# Side-chain edits in a minibinder against methylglyoxal synthase

The target is methylglyoxal synthase.

Target sequence: MRNIVLIAHDAKKTDIIDWARFNRSALASKELFATRSTGEEIIAGVGLRVNLLRHGPEGGDAQVGAMIAEGKVDLLIFFWDPLSLHPHDVDVKALLRLAVLHDVPTACNHRTADFLISSPLYRDGGLPGEAAM

Starting minibinder sequence: SGKTYKIELTVTKEKNGNILITIKITDDNGNTYYLVAYYDPDKPDEIEIFFQPVDEDDEDLEDVLKLVKVLKELMIKLLELIINQ

Predicted complex (target, then binder):
């Protein structure tokens, strides 16, 4: 079982929901985590179970960071908005720094997320590095 | 007794024939619950149905589960009607 975290800036929420819908079949066998409003939209609009974190501004972003630091994230799907100045959007640099530090596979746009979820290294239940043999 | 539930039903039929039925239940305290059914016509014997409470500290869960039992039966009947259109 693989833990996938889905998180997005407000302007990218529709994009991450559309990505989840397109990849529903691949995601159905995974443990999904999301901030509350994003996760509720996935439950309601995609029909997938999602472990709900708090709303991003109410600590959900910090929960994602904590999960990364604890090694609980196998794949981070983080659609951030390069044009956004919303003060309540999650801090891109802080989250990406943690993902890099803890070697978490990360996709920040739809195309990269498609590559990662479709990869034999991830799709076949392998962890990063298990397919090096 | 005297408890009020808000029930929001959404039905989505995709172009490929897949059907998603979602029931959002909200209790008097603002606690939210989802009852979801997903149907793929290519896999007609594998209807996915799940119930997911959203809030961790829910004292009314037992009463909600009684409602869910009734709503699940209605959801299945609705799905059958949509499939047979």
């Amino acid at each position: 079982m693989r833990n996938i975290v889905l998180i997005a800036h407000d302007a990218k929420k529709t994009d991450i929901i559309d990505w989840a819908r397109f990849n529903r079949s691949a995601l159905a066998s995974k443990e999904l985590f999301a901030t509350r409003s994003t996760g509720e939209e996935i439950i309601a609009g995609v029909g997938l179970r999602v472990n709900l974190l708090r709303h991003g501004p109410e600590g959900g972003d910090a929960q994602v960071g904590a999960m990364i630091a604890e090694g609980k994230v196998d794949l981070l799907i983080f659609f951030w908005d390069p044009l956004s100045l919303h003060p309540h959007d999650v801090d891109v640099k802080a989250l990406l720094r943690l993902a890099v530090l803890h070697d978490v596979p990360t996709a920040c746009n739809h195309r990269t997320a498609d590559f990662l979820i479709s990869s034999p290294l991830y799709r076949d239940g392998g962890l990063p590095g298990e397919a090096a043999m | 007794s005297g408890k009020t539930y808000k029930i929001e039903l959404t039905v989505t039929k995709e172009k490929n024939g897949n059907i998603l039925i979602t029931i959002k239940i909200t209790d008097d305290n603002g606690n939210t619950y989802y009852l979801v059914a997903y149907y793929d016509p290519d896999k007609p014997d594998e209807i996915e149905i799940f119930f997911q409470p959203v809030d961790e500290d829910d004292e009314d869960l037992e009463d909600v589960l009684k409602l869910v039992k009734v709503l699940k039966e209605l959801m299945i009947k609705l799905l059958e009607l949509i499939i047979n259109q």

Every structure and binding outcome described here is a computational prediction, not a measurement.

## Threonine 12 to arginine and phenylalanine 50 to leucine

The binder's Thr12, on strand 1, has no lasting contact with the target. Its Phe50, on strand 4, lies against the target's Ile43, Gly47, Leu48 and Arg49. Together the edits are predicted to improve binding, and this mutant becomes the parent sequence.

Leu50 keeps only the contacts with the target's Leu48 and Arg49, while the binder's Arg12 reaches the target's Arg21. Arginines can stack despite their like charges, and a smaller leucine may fit the target's loop more easily, but neither edit can be credited alone.

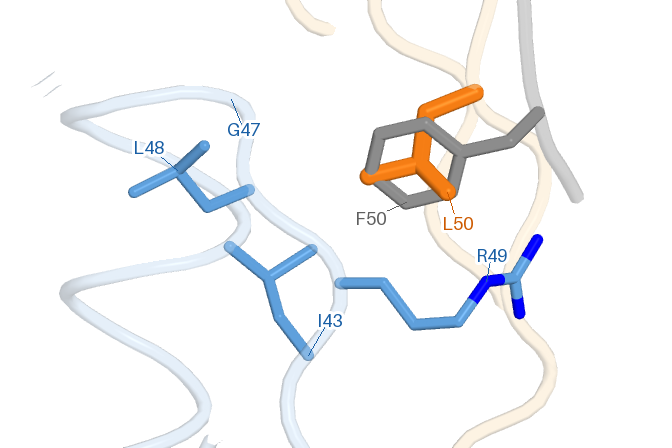
Phenylalanine 50 to leucine beside the target's Ile43, Gly47, Leu48 and Arg49, with the old side chain gray, the new one orange and the target's residues blue. Here and below, any dashes link polar atoms that lie close in one sampled model; the discussion ignores those that don't recur across predictions.

## Threonine 22 to serine, valine 54 to alanine, glutamate 59 to serine and leucine 74 to glutamate

On binder strand 2, Thr22 rests on the target's Ala44 and hydrogen-bonds to its backbone. The binder's Val54, in a loop, meets the target's Arg36, Glu40 and Leu52, whereas its Glu59 and Leu74 make no steady contact. The combination is predicted to be helpful, and all four edits enter the parent sequence.

Ser22 retains a hydroxyl and both interactions. Ala54 only grazes the valine's partners, binder positions 59 and 74 remain out of contact, and the binder's Val36 leaves the target's Gly47. These contacts do not explain the gain.

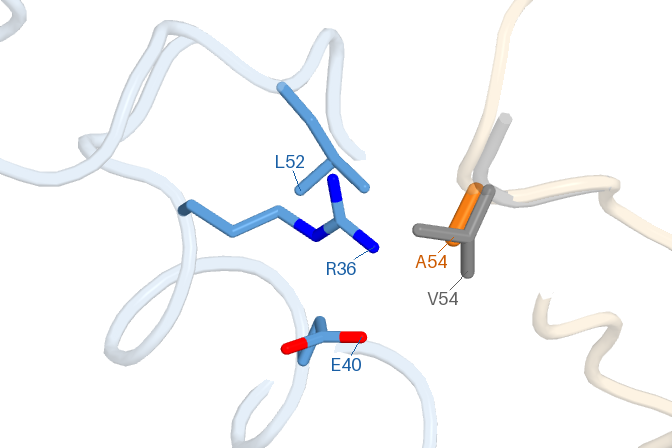
Valine 54 to alanine, with the target's Arg36, Glu40 and Leu52.

## Leucine 20 to glutamine, tyrosine 34 to leucine, tyrosine 38 to glutamine and phenylalanine 51 to leucine

The binder's Leu20, on strand 2, covers the target's Gly45 and Val46. On binder strand 3, Tyr34 hydrogen-bonds to the target's Glu40 and lies across Glu40, Ile43 and Ala44, while Tyr38 leans on the target's Arg24. The binder's Phe51 just brushes the target's Arg49.

This mutant is predicted to impair binding severely, and no reliable complex emerges. Stripping away aromatic rings and making a nonpolar contact polar probably leaves the target's helical surface poorly covered.

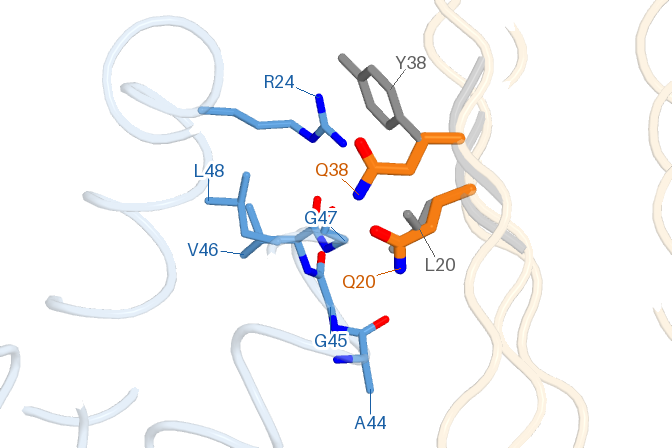
Leucine 20 to glutamine and tyrosine 38 to glutamine, laid onto the parent's pose near the target's Arg24 and Ala44 through Leu48.

## Tyrosine 34 to leucine, tyrosine 38 to phenylalanine, glutamate 48 to methionine and glutamine 52 to lysine

The binder's tyrosines contact the target's Glu40 and Arg24, respectively. On binder strand 4, Glu48 forms a salt bridge with that arginine, and Gln52 touches the target's Ile43 while hydrogen-bonding to the backbone of its Val50.

The set is predicted to be very harmful, leaving the binder's placement uncertain. Leucine offers no hydrogen bond and methionine no charge, so the loss of polar pairings is a likely cause.

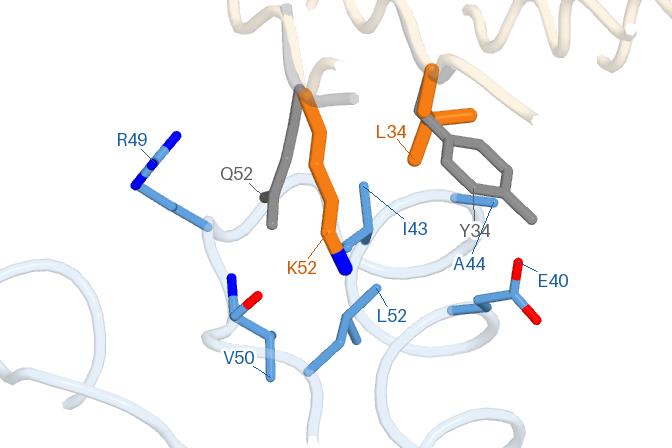
Glutamine 52 to lysine and tyrosine 34 to leucine, overlaid on the parent's pose by the target's Glu40, Ile43, Ala44 and Val50.

## Glutamate 14 to tyrosine, tyrosine 38 to histidine, glutamate 48 to leucine and aspartate 55 to histidine

The binder's Glu14 skims the target's Arg21, and its Tyr38 and Glu48 share the target's Arg24. From a binder loop, Asp55 makes a salt bridge to the target's Arg36.

The edits are predicted to impair binding greatly, with no dependable pose. Removing acids that face arginines plausibly costs the binder its charge complementarity.

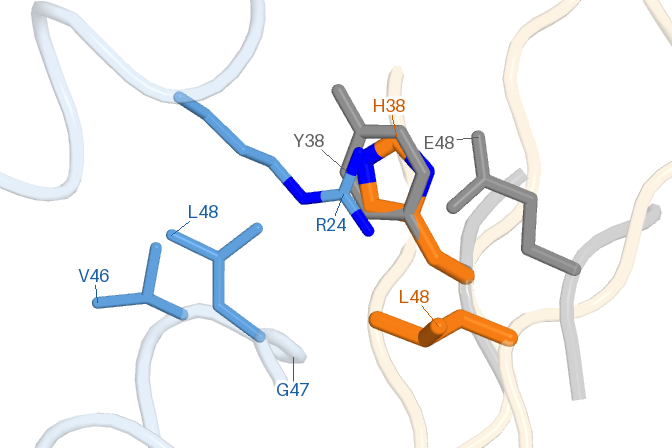
Tyrosine 38 to histidine and glutamate 48 to leucine, placed on the parent's pose near the target's Arg24 and Val46 through Leu48.

## Glutamate 14 to asparagine, glutamate 48 to glutamine, leucine 50 to alanine and glutamine 52 to glutamate

The binder's Glu14 lies at the fringe of the target's Arg21, and its Glu48 pairs with the target's Arg24. Its Leu50 and Gln52 follow the target's loop from Leu48 to Val50.

A large loss of binding is predicted, and the complex is poorly defined. Glutamine keeps glutamate's shape without its charge, and alanine is probably too short to reach the loop; either could contribute.

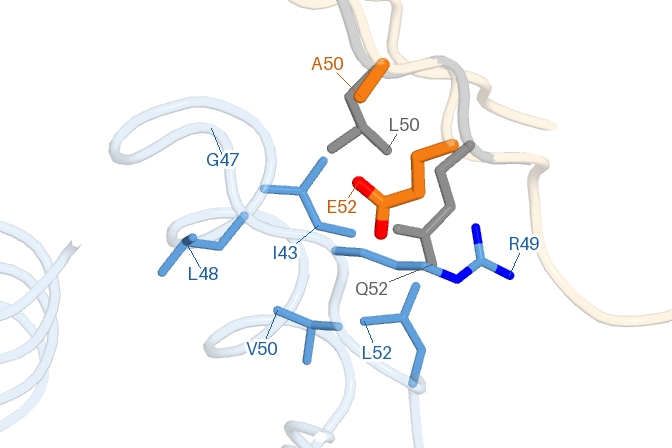
Glutamine 52 to glutamate and leucine 50 to alanine, set on the parent's pose beside the target's Ile43, Gly47 through Val50, and Leu52.

## Tyrosine 38 to leucine and glutamate 48 to glycine

Both binder residues engage the target's Arg24, one by packing and the other by charge. Replacing them is predicted to be highly harmful, and the binder finds no convincing position.

The arginine presumably loses its ring and its acid together. Glycine also tends to destabilize a strand.

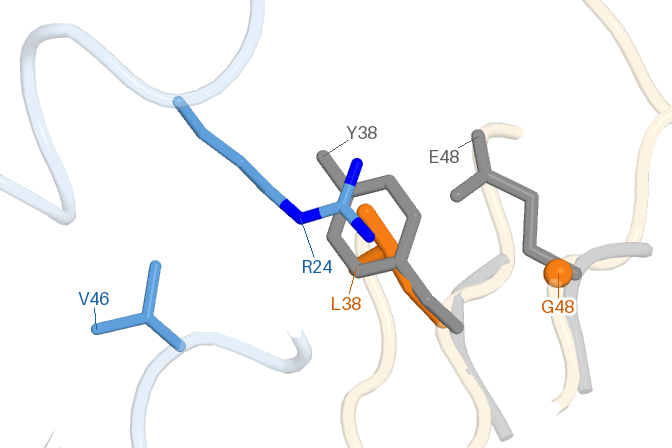
Tyrosine 38 to leucine and glutamate 48 to glycine, superposed on the parent's pose with the target's Arg24 and Val46.

## Glutamate 14 to valine, leucine 20 to valine, phenylalanine 51 to leucine and glutamine 52 to leucine

The binder's Glu14 and Phe51 are marginal contacts. Its Leu20 sits over the target's Gly45 and Val46, and its Gln52 bonds to the backbone of the target's Val50.

Binding is predicted to be much impaired, and no trustworthy arrangement results. Leucine cannot supply glutamine's hydrogen bond, and valine may fall short of the helix that Leu20 reaches.

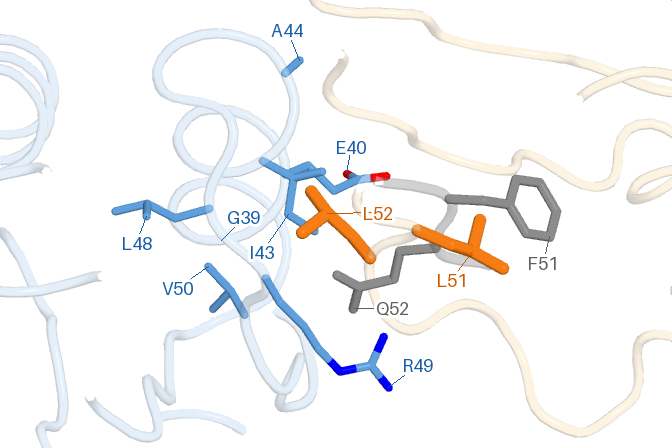
Glutamine 52 to leucine and phenylalanine 51 to leucine, laid onto the parent's pose near the target's Ile43, Arg49 and Val50.

## Leucine 20 to histidine and tyrosine 34 to leucine

Between them, the binder's Leu20 and Tyr34 cover a target helix from Glu40 to Val46. This pair of edits is predicted to be very harmful, with the docking left unresolved.

The target's Ile43, Ala44 and Val46 form a nonpolar patch that may suit histidine poorly, and leucine lacks tyrosine's broad ring and hydroxyl.

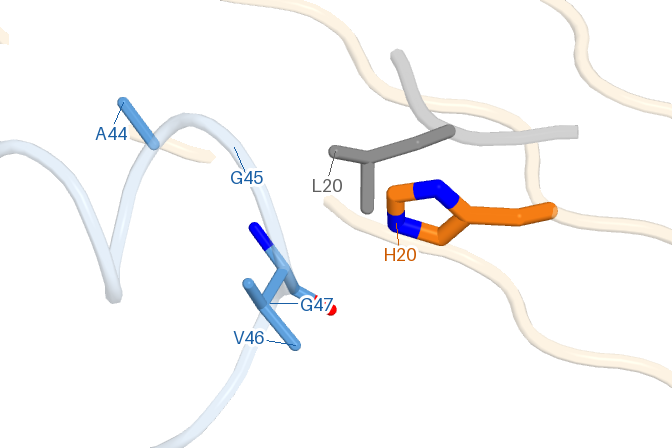
Leucine 20 to histidine, with the target's Ala44, Gly45, Val46 and Gly47.

## Leucine 20 to lysine and tyrosine 38 to glutamine

The binder's Leu20 rests on the target's Gly45 and Val46, and its Tyr38 on the target's Arg24. The mutant is predicted to impair binding sharply and yields no credible pose.

Burying lysine's charge against a nonpolar patch would be costly, and glutamine gives the arginine no aromatic face.

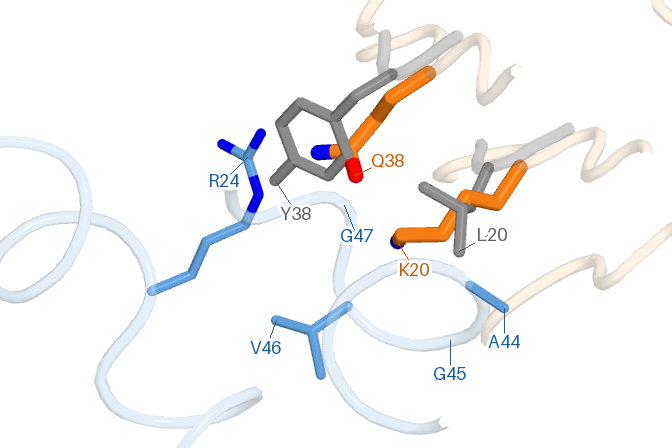
Leucine 20 to lysine and tyrosine 38 to glutamine, near the target's Arg24 and Ala44 through Gly47.

## Valine 36 to leucine and glutamine 52 to tryptophan

In the parent sequence, the binder's Val36 and Gln52 both touch the target's Ile43, and the glutamine also bonds to the target's backbone. The edits are predicted to be severely harmful, with no well-defined complex.

Two larger side chains may crowd the isoleucine, and tryptophan is unlikely to reproduce the backbone bond.

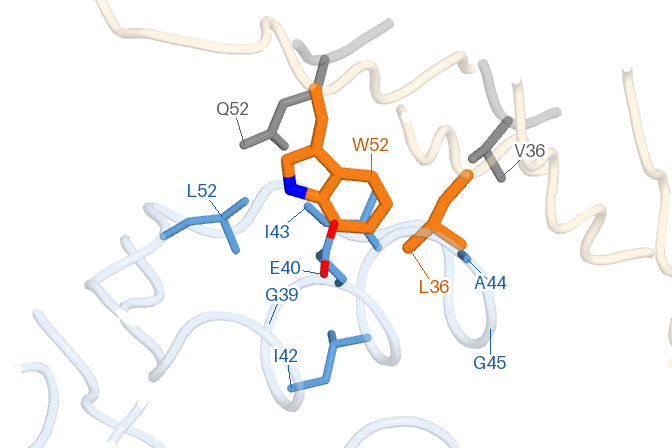
Glutamine 52 to tryptophan and valine 36 to leucine, overlaid on the parent's pose around the target's Glu40, Ile43, Ala44 and Leu52.

## Tyrosine 34 to phenylalanine and glutamate 48 to arginine

The binder's Tyr34 hydrogen-bonds to the target's Glu40, and its Glu48 pairs with the target's Arg24. Changing both is predicted to impair binding greatly, although a complex can still be modelled.

Phe34 keeps the packing against the target's Glu40, Ile43 and Ala44 but loses the hydrogen bond, and Arg48 puts positive charge beside the target's Arg24. That arginine gains a salt bridge from the binder's Glu14 and a hydrogen bond from its Tyr38, apparently too little compensation. Preserving the ring's packing does not seem to be enough.

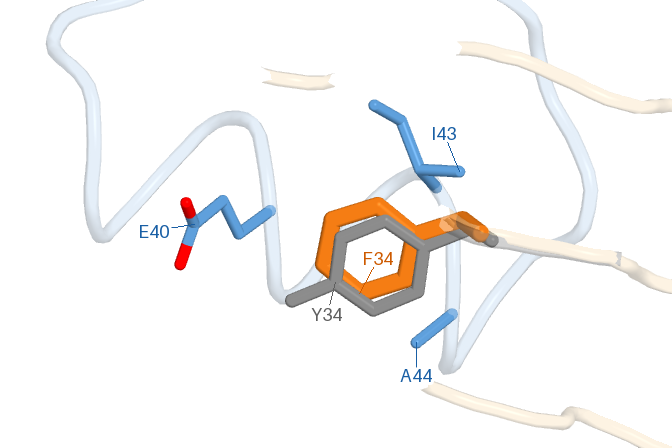
Tyrosine 34 to phenylalanine, with the target's Glu40, Ile43 and Ala44.

## Glutamate 14 to asparagine, serine 22 to glycine, tyrosine 34 to threonine and glutamate 48 to phenylalanine

The binder's Ser22 and Tyr34 meet at the target's Ala44. Its Glu14 grazes the target's Arg21, and its Glu48 pairs with the target's Arg24.

The combination is predicted to be very harmful, and the binding mode becomes uncertain. Smaller side chains probably uncover the helix, while phenylalanine cannot form the salt bridge.

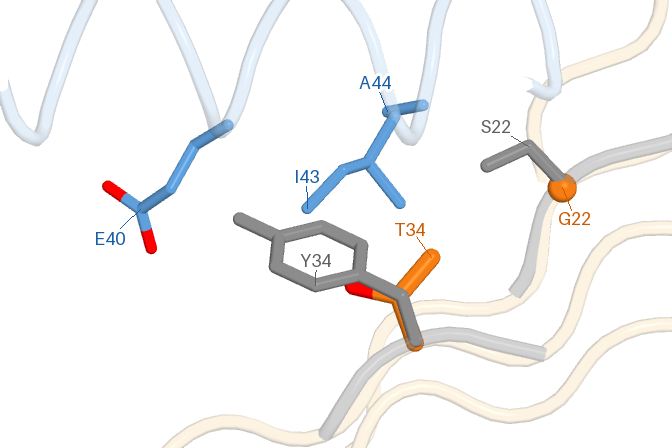
Tyrosine 34 to threonine and serine 22 to glycine, placed on the parent's pose beside the target's Glu40, Ile43 and Ala44.

## Glutamate 48 to leucine and aspartate 55 to isoleucine

These binder acids form salt bridges with the target's Arg24 and Arg36, respectively. Their replacement is predicted to impair binding heavily, with no reliable pose.

The binder's other interface residues are unchanged, which suggests that nonpolar bulk cannot stand in for charge at one or both sites.

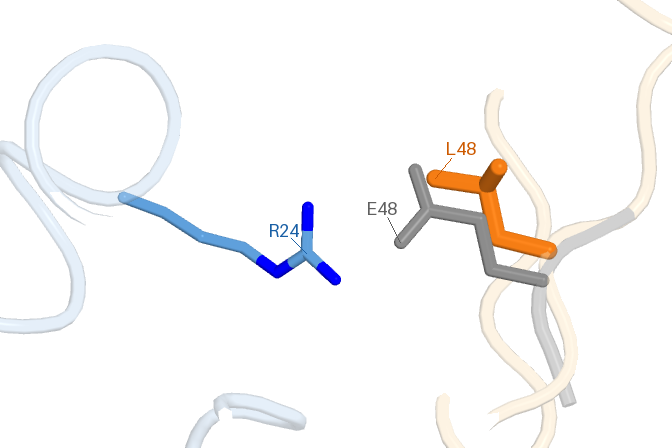
Glutamate 48 to leucine, with the target's Arg24.

## Threonine 4 to glycine, glutamate 8 to lysine, asparagine 29 to lysine and valine 68 to alanine

The binder's Thr4 and Asn29 lie in loops, its Glu8 on strand 1 and its Val68 in the helix, none in steady contact with the target. The edits are predicted to be harmless, but bring no clear gain and are not kept.

The new residues also stay off the interface, which probably explains why even a charge reversal is tolerated.

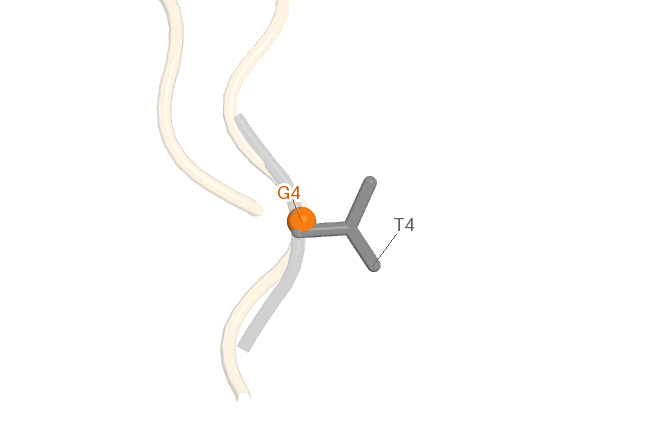
Threonine 4 to glycine, with no target residue close enough to be drawn.

## Arginine 12 to glycine, tyrosine 38 to arginine, glutamate 48 to aspartate and leucine 50 to arginine

The binder's Arg12 lies against the target's Arg21, its Tyr38 and Glu48 against the target's Arg24, and its Leu50 against the target's Leu48 and Arg49.

This mutant is predicted to be highly harmful and has no secure placement. The new arginines may be repelled by the target's own, and aspartate, though acidic, may be too short for the salt bridge.

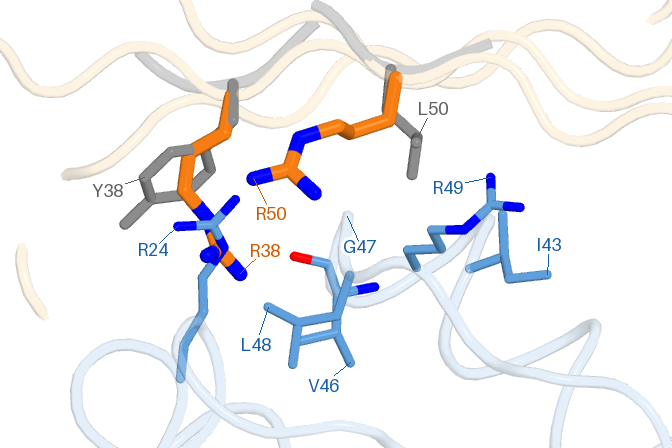
Leucine 50 to arginine and tyrosine 38 to arginine, laid onto the parent's pose near the target's Arg24, Leu48 and Arg49.

## Tyrosine 34 to lysine, valine 36 to leucine, glutamate 48 to arginine and aspartate 55 to alanine

The binder's Tyr34 and Val36 both contact the target's Ile43, and its Glu48 and Asp55 pair with target arginines. The edits are predicted to impair binding drastically, and the pose is undetermined.

Lysine could in principle pair with the target's Glu40, but that seems a poor exchange for the ring and both salt bridges.

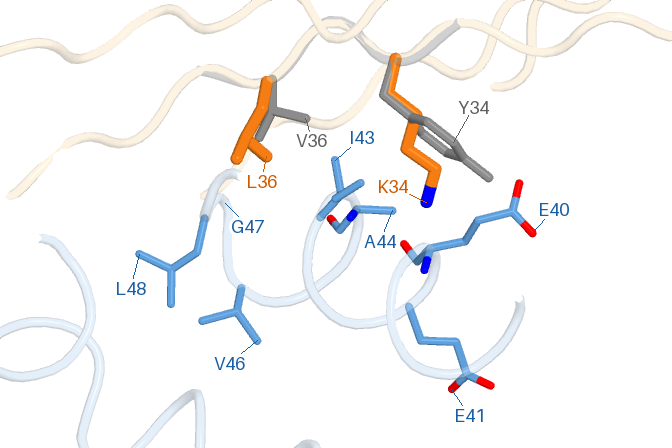
Tyrosine 34 to lysine and valine 36 to leucine, superposed on the parent's pose by the target's Glu40, Ile43, Ala44 and Gly47.

## Phenylalanine 51 to tryptophan and glutamine 52 to glutamate

The binder's Phe51 lightly touches the target's Arg49, while its Gln52 meets the target's Ile43 and the backbone of Val50. The pair is predicted to be very harmful, though the binder still docks.

Trp51 makes no steady contact, and Glu52 stays against the target's Ile43 without the backbone bond. The binder's Leu50 picks up the target's Gly47, but its Asp55 loses the salt bridge to the target's Arg36. Glutamate lacks glutamine's amide donor, so the missing hydrogen bond may let this edge of the interface shift.

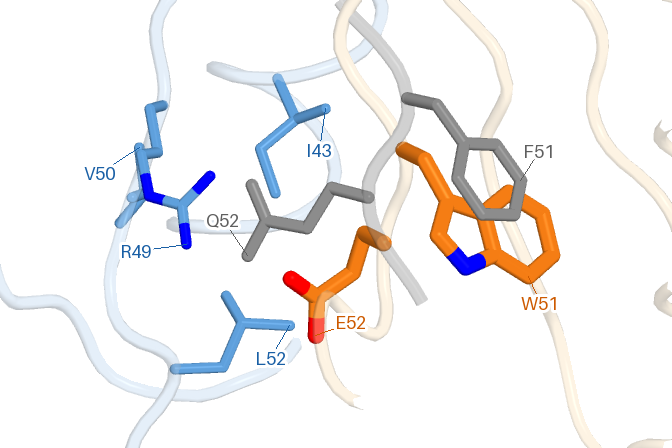
Glutamine 52 to glutamate and phenylalanine 51 to tryptophan, with the target's Ile43, Arg49, Val50 and Leu52.

## Valine 36 to methionine and tyrosine 38 to aspartate

The binder's Val36 touches the target's Ile43, and its Tyr38 the target's Arg24. These edits are predicted to impair binding severely, leaving no convincing complex.

An acid near arginine looks attractive, but aspartate probably lacks the ring's reach and surface, and methionine may be too long for the valine's place.

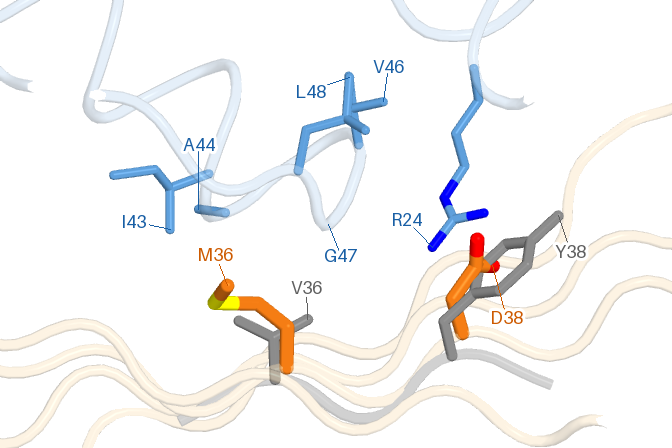
Valine 36 to methionine and tyrosine 38 to aspartate, near the target's Arg24, Ile43, Ala44 and Val46 through Leu48.

## What the target asks of a binder

The best design carries threonine 12 to arginine, threonine 22 to serine, phenylalanine 50 to leucine, valine 54 to alanine, glutamate 59 to serine and leucine 74 to glutamate. It is predicted to bind better than the start, and its interface is modelled with confidence.

Final minibinder sequence: SGKTYKIELTVRKEKNGNILISIKITDDNGNTYYLVAYYDPDKPDEIEILFQPADEDDSDLEDVLKLVKVLKEEMIKLLELIINQ

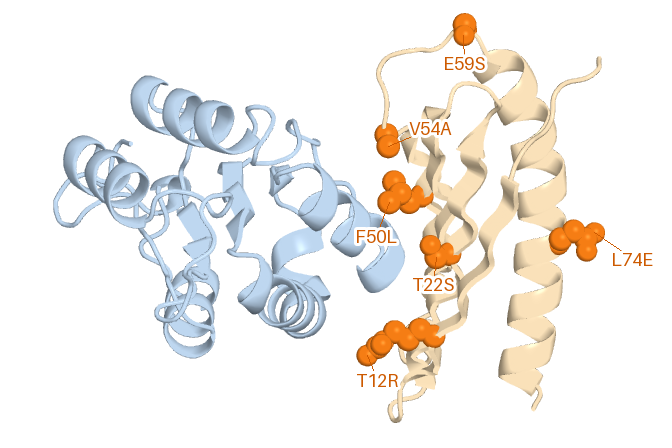
The whole final complex, with the target pale blue, the binder pale orange and the side chains that differ from the start as orange spheres.

Because edits always come in groups, each position's role is an inference. The predictions favor a binder sheet that covers the target's nonpolar helical patch, with leucine at binder position 20, a small hydroxyl side chain at 22, valine at 36, and a tyrosine at 34 that also bonds to the target's Glu40. Along the target's adjoining loop, they favor the binder's Leu50 for packing and Gln52 for a backbone hydrogen bond. The target's Arg24 appears best served by the binder's Tyr38 and Glu48 together, and its Arg36 by the binder's Asp55.

The predictions accommodate arginine at binder position 12, alanine at 54 and varied edits away from the interface. They disfavor neutralizing or reversing the salt-bridging acids, giving up either interface tyrosine or Gln52, putting polar groups at binder position 20, and adding bulk around the target's Ile43.